# Nanobody variants against a Clostridium septicum ASCH domain-containing protein

The starting design was a 123-residue nanobody (VHH), modelled against a largely hydrophobic surface of strands, loops and helix on an ASCH domain-containing protein from Clostridium septicum.

Target sequence: MVHIMKLNEREFENILFNNKILEVRLNDKKRRNIKPGDKIVFHKKNIILETIKVKVIRTYEFRTFNDVYSNFQSKLFGYPEKDKKQMLDLIYSIYTTKEEMYNGVKVIKFYII

Starting nanobody: QVQLQESGGGLVQAGGSLRLSCTTSGLSDDDYIMSWFRQAPGEEREFVGAIILIVDSTDYADSVKGRFTISRDNAKNTFYLQMNSLKTEDTAVYYCAAVRPPTKENRRPTFYWGQGTQVTVSS

Here is the predicted structure of the unmutated complex.
């Protein structure tokens, strides 16, 4: 199955140039359908012409983003310079704790194809 | 080798419609993004719309959204731009482009351009 997902510019560039191999999202209905072996087309939020096709290696589910960043180094998300606190500050600028509580979180491991 | 040729340009009155064609060769798979750009005299080339072939997903510039539609005919290796409710500000040379996205081996996109077709919208 092929999924389409938007990324902001920095996350998109991290896949190409900062060795990002993990993406973290709320585990909403759409994300629950993503399985190992599936493909994802990421594109920049404002620019449909910039895309990257990846293959899903594995997925992980956690209750919280804190659990995610306790289990994975920030460099795998494309941020070798950030510590756990900085990663949490970043992700909570995007998602609320209520959304986290309702959905849980999903980590998607992938590679560029 | 990827090659693109636009056709279907011409003179049309405001409020009218026109369909542009982009005939392609050398697209060996569905990993391309097909797009339309336009350039008015003295202006930069601007994005009009695109289709990501592998997921059949389209997007358009705000200035044309709701009036322009991209479609394709795989049997004819042809992409179309249907332009409705045309305005004088739509007057431009329209270009078809194919974009090869980054791959594992080449982390930079590659653009292929057609030669362009003139669209003139008179009041």
């Amino acid at each position: 199955m092929v999924h389409i997902m938007k990324l902001n510019e920095r996350e998109f560039e991290n896949i190409l140039f900062n060795n990002k191999i993990l993406e973290v999202r709320l585990n909403d209905k759409k994300r629950r359908n993503i399985k190992p072996g599936d493909k994802i087309v990421f594109h920049k939020k404002n620019i449909i012409l910039e895309t990257i096709k990846v293959k899903v290696i594995r997925t992980y589910e956690f209750r919280t983003f804190n659990d995610v960043y306790s289990n994975f180094q920030s460099k795998l998300f494309g941020y070798p310079e950030k510590d756990k606190k900085q990663m949490l500050d970043l992700i909570y600028s995007i998602y609320t704790t209520k959304e986290e509580m309702y959905n849980g979180v999903k980590v998607i491991k992938f590679y560029i194809i | 080798q990827v090659q693109l040729q636009e056709s279907g340009g011409g003179l049309v009155q405001a409020g009218g419609s026109l369909r542009l064609s982009c005939t392609t060769s050398g697209l060996s798979d569905d990993d391309y993004i097909m797009s339309w750009f336009r350039q008015a005299p003295g202006e930069e080339r601007e994005f009009v719309g695109a289709i990501i072939l592998i997921v059949d997903s389209t997007d358009y510039a705000d200035s044309v959204k709701g009036r322009f539609t991209i479609s394709r005919d795989n049997a004819k290796n042809t992409f179309y731009l249907q332009m409705n409710s045309l305005k004088t500000e739509d007057t431009a040379v329209y270009y078809c482009a194919a974009v090869r996205p980054p791959t594992k081996e080449n982390r930079r996109p590659t653009f292929y351009w057609g030669q362009g077709t003139q669209v003139t919208v008179s009041s």

Residues are numbered sequentially along each chain, not by an antibody scheme. The binder's I33, F37, F47, I52 and D59 gathered around the target's I48, L49 and T51. In CDR1, D31 formed a salt bridge with target K53, and in CDR2, V55 lay against target V2 and I4. In CDR3, P102 touched target L16, while R107 hydrogen-bonded to that residue's backbone and rested on target I112.

All structures and outcomes here were computed, not measured.

## 1. I33L

Predicted affinity decreased following I33L, with the starting design as the baseline. In CDR1, I33 had rested on target L49 and T51, and with leucine the binder could not be placed reliably. The two side chains are equal in size, so isoleucine's branching near the backbone may have mattered. The baseline stood.

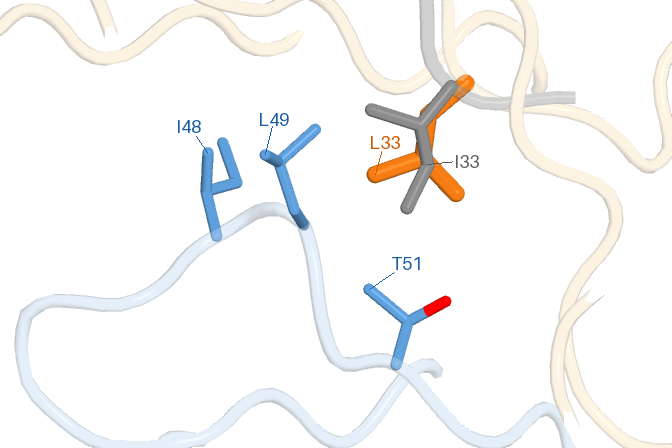
I33L beside target I48, L49 and T51, with the old side chain gray, the new one orange and target residues blue. Only one of the repeated predictions is pictured each time, with dashes for its possible hydrogen bonds; the discussion ignores those that don't recur across predictions.

## 2. I33L and I52F

Versus the baseline, the I33L/I52F variant was predicted to be much the weaker binder. The binder's I52, in CDR2, had contacted target I48 and T51, and again no dependable complex emerged. A phenyl ring may have crowded that spot, though I52F was not tested alone. Both substitutions were dropped.

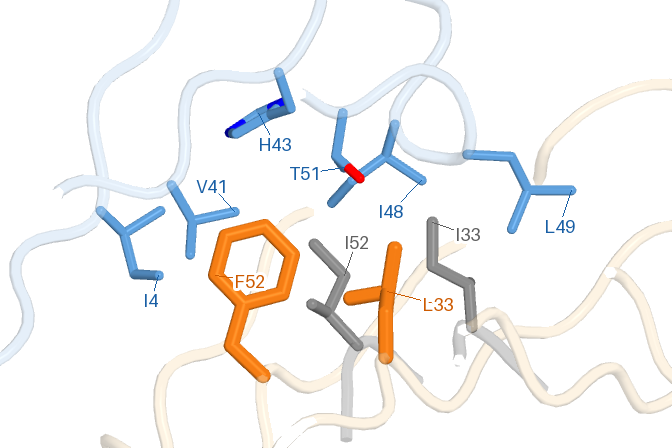
I33L and I52F with target I4, V41, H43, I48, L49 and T51.

## 3. A50G and D59P

The computed verdict on A50G with D59P was greatly reduced binding. In CDR2, A50 had grazed target I48 and L49, and D59 had leaned on I48. The variant's placement was uncertain, and it was discarded. Glycine loosens a backbone and proline removes an amide hydrogen, so either could have unsettled this segment.

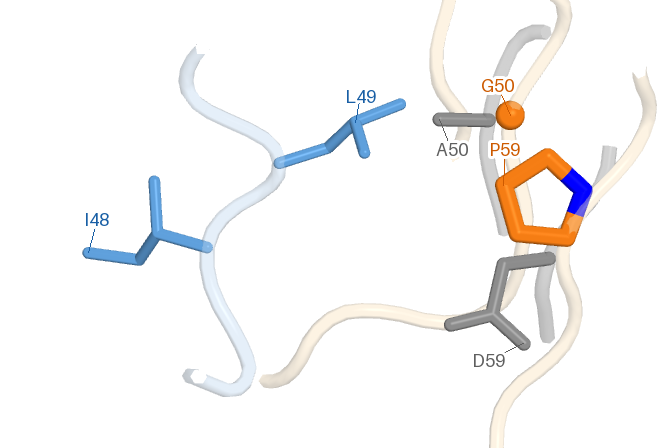
A50G and D59P near target I48 and L49.

## 4. P102L

The P102L variant was expected to gain a great deal of affinity for the target. This CDR3 proline had touched target L16. Leucine kept that contact, reached target F12 and made a backbone-to-backbone hydrogen bond with target T51. A longer hydrophobic side chain and a freed backbone amide plausibly both helped. Elsewhere, binder K104, R107 and P109 gained contacts with target I112, F17 and E50, respectively. This variant became the baseline.

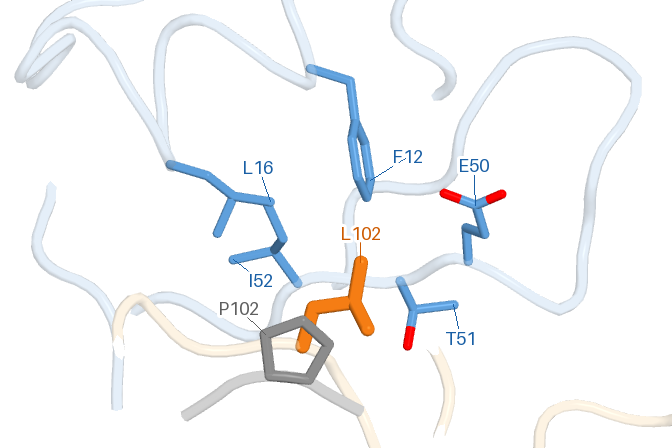
P102L among target F12, L16, E50, T51 and I52.

## 5. L102F

Modelled affinity fell sharply following L102F, relative to the new baseline. Phenylalanine retained leucine's contacts, including the hydrogen bond, and added target E50 and I52, while binder P109 lost E50. These contacts do not explain so large a drop, although the ring may have been too bulky to sit comfortably. Leucine stayed.

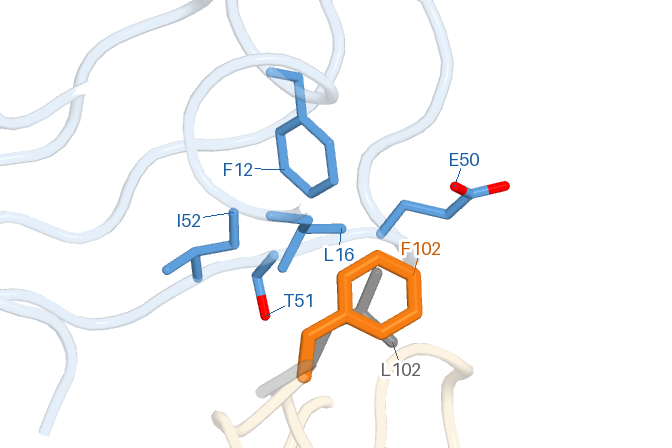
L102F among target F12, L16, E50, T51 and I52.

## 6. K104A

Against the baseline, K104A was predicted to be the weaker binder. The CDR3 lysine had hydrogen-bonded to target N19 and lain along I112, whereas alanine only brushed target L16 and I112. Lysine was retained, its long hydrocarbon stem and polar tip apparently suiting this mixed site.

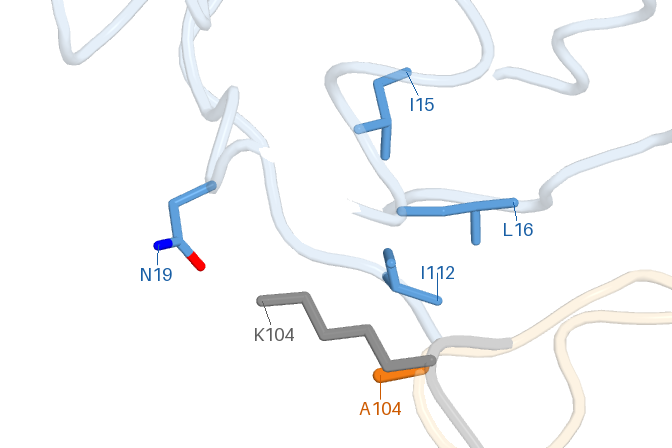
K104A with target I15, L16, N19 and I112.

## 7. L102P and K104R

The prediction for L102P with K104R was reduced binding. Restoring proline gave up target F12 and the hydrogen bond to T51, and arginine kept target I112 but lost the bond to N19. Binder R107 shifted from target F17 to I112, while binder P109 and F111 lost target E50 and L49, respectively. The reversion probably contributed, given variant 4, but arginine's own effect was not isolated. Neither was kept.

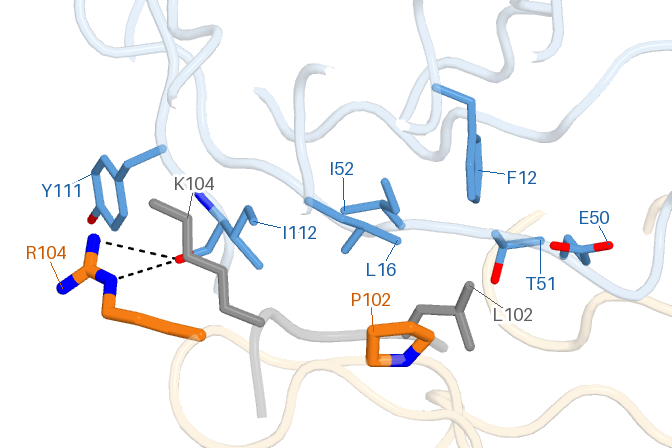
L102P and K104R with target residues including F12, L16, T51 and I112.

## 8. F111D

The F111D variant was expected to lose much of its affinity. In CDR3, F111 had lain against target L49, and aspartate left the binder without a trustworthy position. Putting a small charged group beside that leucine probably removed useful hydrophobic cover. Phenylalanine remained.

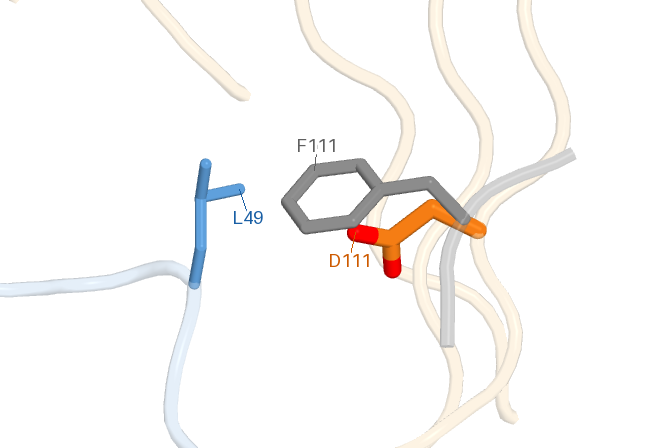
F111D beside target L49.

## 9. R107P

Predicted affinity increased over the baseline following R107P. Both residues contacted target F17 from CDR3, and binder K104 now also reached target L16. Proline may have steadied the loop while offering a compact nonpolar surface to the aromatic ring. R107P joined P102L in the baseline.

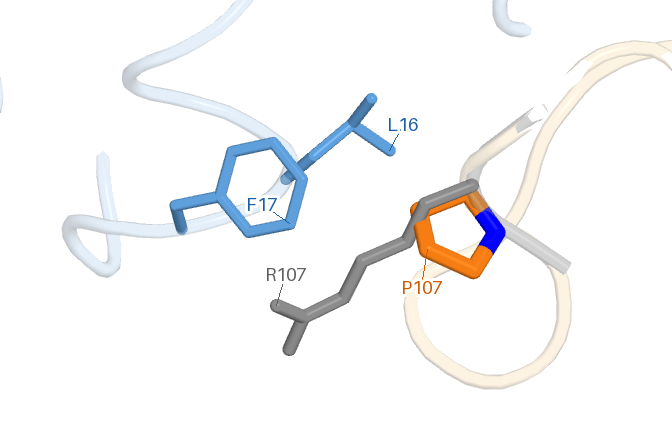
R107P beside target L16 and F17.

## 10. V55L and F111L

Versus that baseline, the V55L/F111L variant was modelled as a far weaker binder. V55 had sat against target V2 and I4, and F111 against target L49, but the variant had no reliable binding arrangement. Both substitutions preserved hydrophobicity, which suggests that shape mattered at one or both positions. They were set aside.

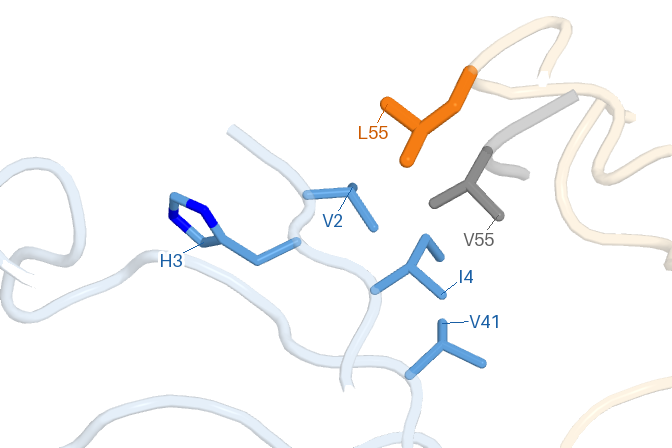
V55L with target V2, H3, I4 and V41.

## 11. S57L and V99H

The computed verdict on S57L with V99H was improved binding. In CDR2, serine had only skimmed target I4 and I48, and leucine settled against both. In CDR3, valine had scarcely reached target L49, whereas histidine pressed against it and hydrogen-bonded to its backbone. Binder T103 gained target I112, while binder P109 and F111 loosened from target E50 and L49. Either the added hydrophobic contact or the hydrogen bond could explain the gain, and both substitutions were carried forward.

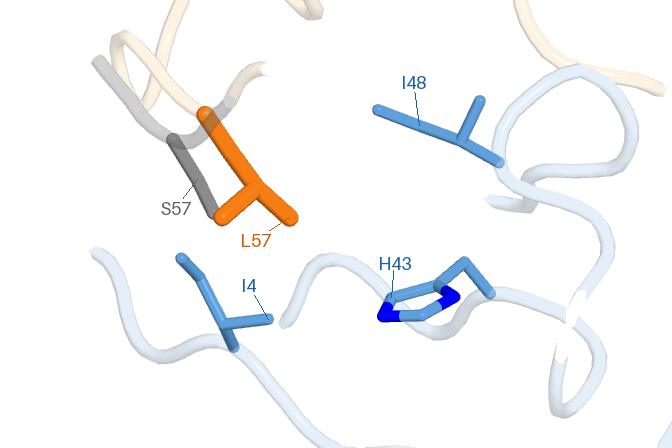
S57L with target I4, H43 and I48.

## 12. T110N

The T110N variant was expected to keep roughly the affinity of the baseline. Neither residue made a lasting target contact from this CDR3 position, consistent with a polar exchange having little effect. Threonine was kept.

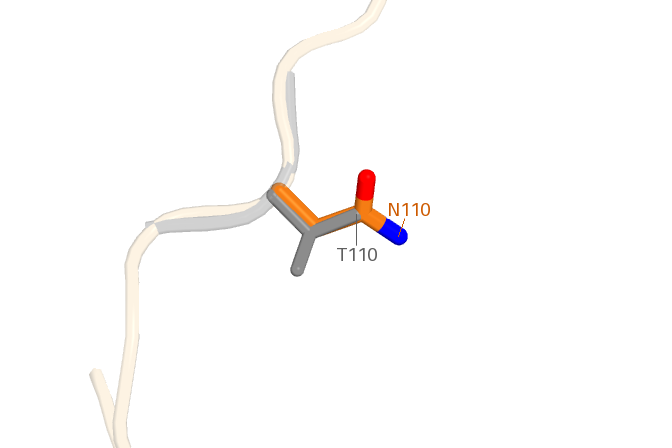
T110N, with no target residue close enough to be drawn.

## 13. S35R and V55S

Computed affinity dropped steeply from the baseline following S35R with V55S. S35, in CDR1, had lightly touched target L49, and V55 had nestled among target V2, I4 and V41. The variant could not be positioned with confidence and was dropped. Arginine may have forced bulk and charge into a tight space, serine may have left a hydrophobic patch uncovered, or both.

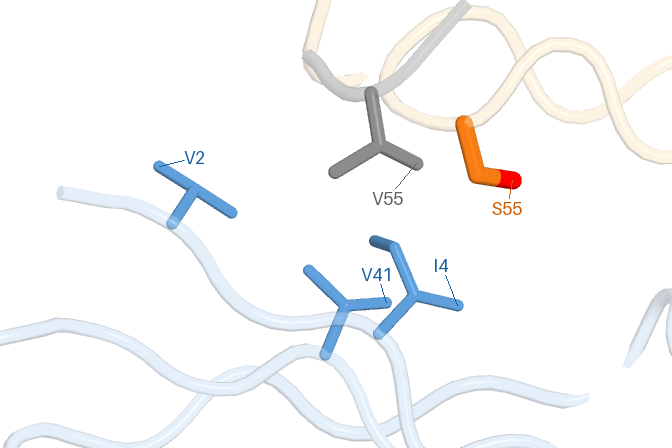
V55S with target V2, I4 and V41.

## 14. I52L

Compared with the baseline, I52L was predicted to be about as good a binder. Leucine held target I48 and T51 but lost isoleucine's contact with target V41. This CDR2 position seemed to tolerate a change in branching, and the baseline kept isoleucine.

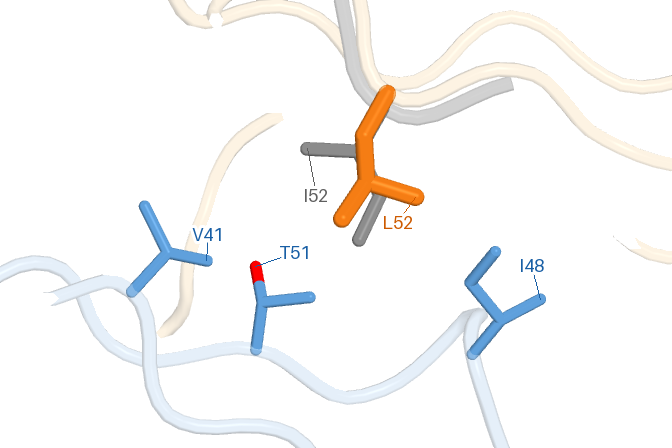
I52L with target V41, I48 and T51.

## 15. F111D

The modelled verdict on F111D, now in the baseline containing P107, L57 and H99, was greatly reduced binding. F111 had only marginal contact with target L49 here, and aspartate made no steady contact. However, binder L57 lost target I48, H99 lost its hydrogen bond to target L49, and L102 lost a contact with target E50. The ring may therefore have supported other interface residues, and it was again retained.

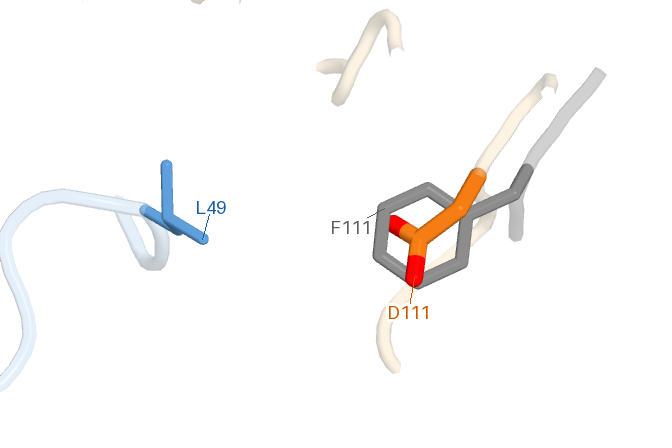
F111D near target L49.

## 16. D56G and P101L

The D56G/P101L variant was expected to gain affinity over the baseline. Position 56, in CDR2, had no persistent target contact before or after. In CDR3, P101 had grazed target T51, I52 and K53, and leucine made fuller contact with T51. Binder I33 gained contact with target L49, while D31 lost its packing against target K53 and T103 lost target I112. The new leucine contact or greater freedom in either loop could have helped, but the effects were not separated. Both substitutions were adopted.

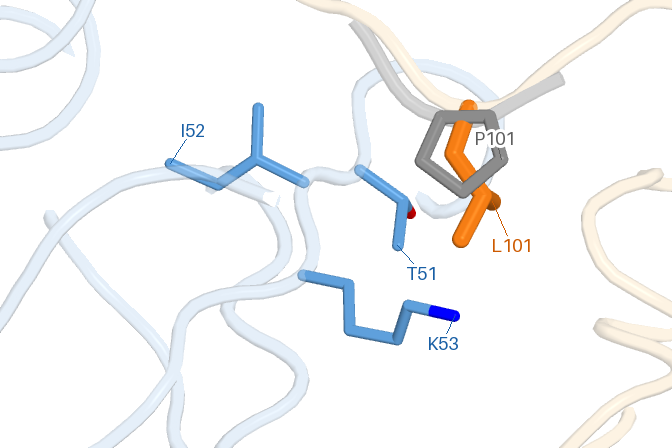
P101L with target T51, I52 and K53.

## The final design and what the target favored

The best design overall was variant 16, carrying D56G, S57L, V99H, P101L, P102L and R107P. It was predicted to bind far better than the starting design, with a confidently modelled interface.

Final nanobody: QVQLQESGGGLVQAGGSLRLSCTTSGLSDDDYIMSWFRQAPGEEREFVGAIILIVGLTDYADSVKGRFTISRDNAKNTFYLQMNSLKTEDTAVYYCAAHRLLTKENPRPTFYWGQGTQVTVSS

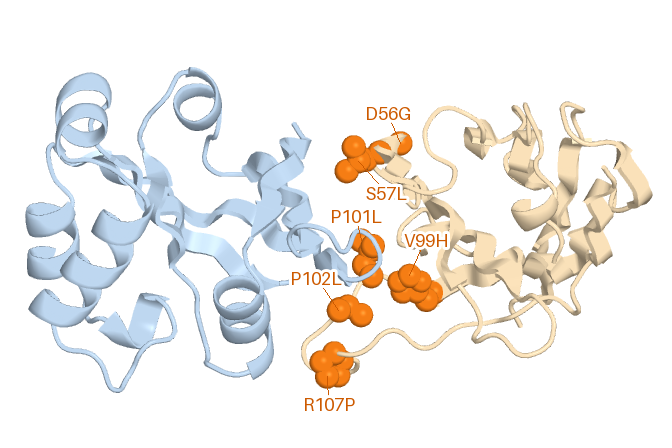
The whole final complex, with the target pale blue, the binder pale orange and side chains that differ from the start as orange spheres.

The predictions favored closely fitted hydrophobic side chains on two neighboring target surfaces. Around target V2, I4, V41, I48, L49 and T51, the binder used I33, F47, V55, L57 and L101, with isoleucine or leucine at position 52. Against the target helix bearing F12, L16 and F17, it did best with leucine at 102 and proline at 107.

Polar contacts completed the favored interface: the binder's backbone at 102 paired with that of target T51, H99 bonded to the backbone of target L49, K104 reached target N19, and D31 kept its salt bridge with target K53. Phenylalanine at binder position 111 was favored even when it hardly met the target.

In the binder, the predictions argued against proline or phenylalanine at 102, leucine at 33, alanine at 104 and aspartate at 111. Replacing V55, or introducing S35R, A50G, I52F, D59P or F111L, also looked unfavorable, though only in paired substitutions. Overall, they favored side chains of fitting size and shape over added bulk or extra contacts alone.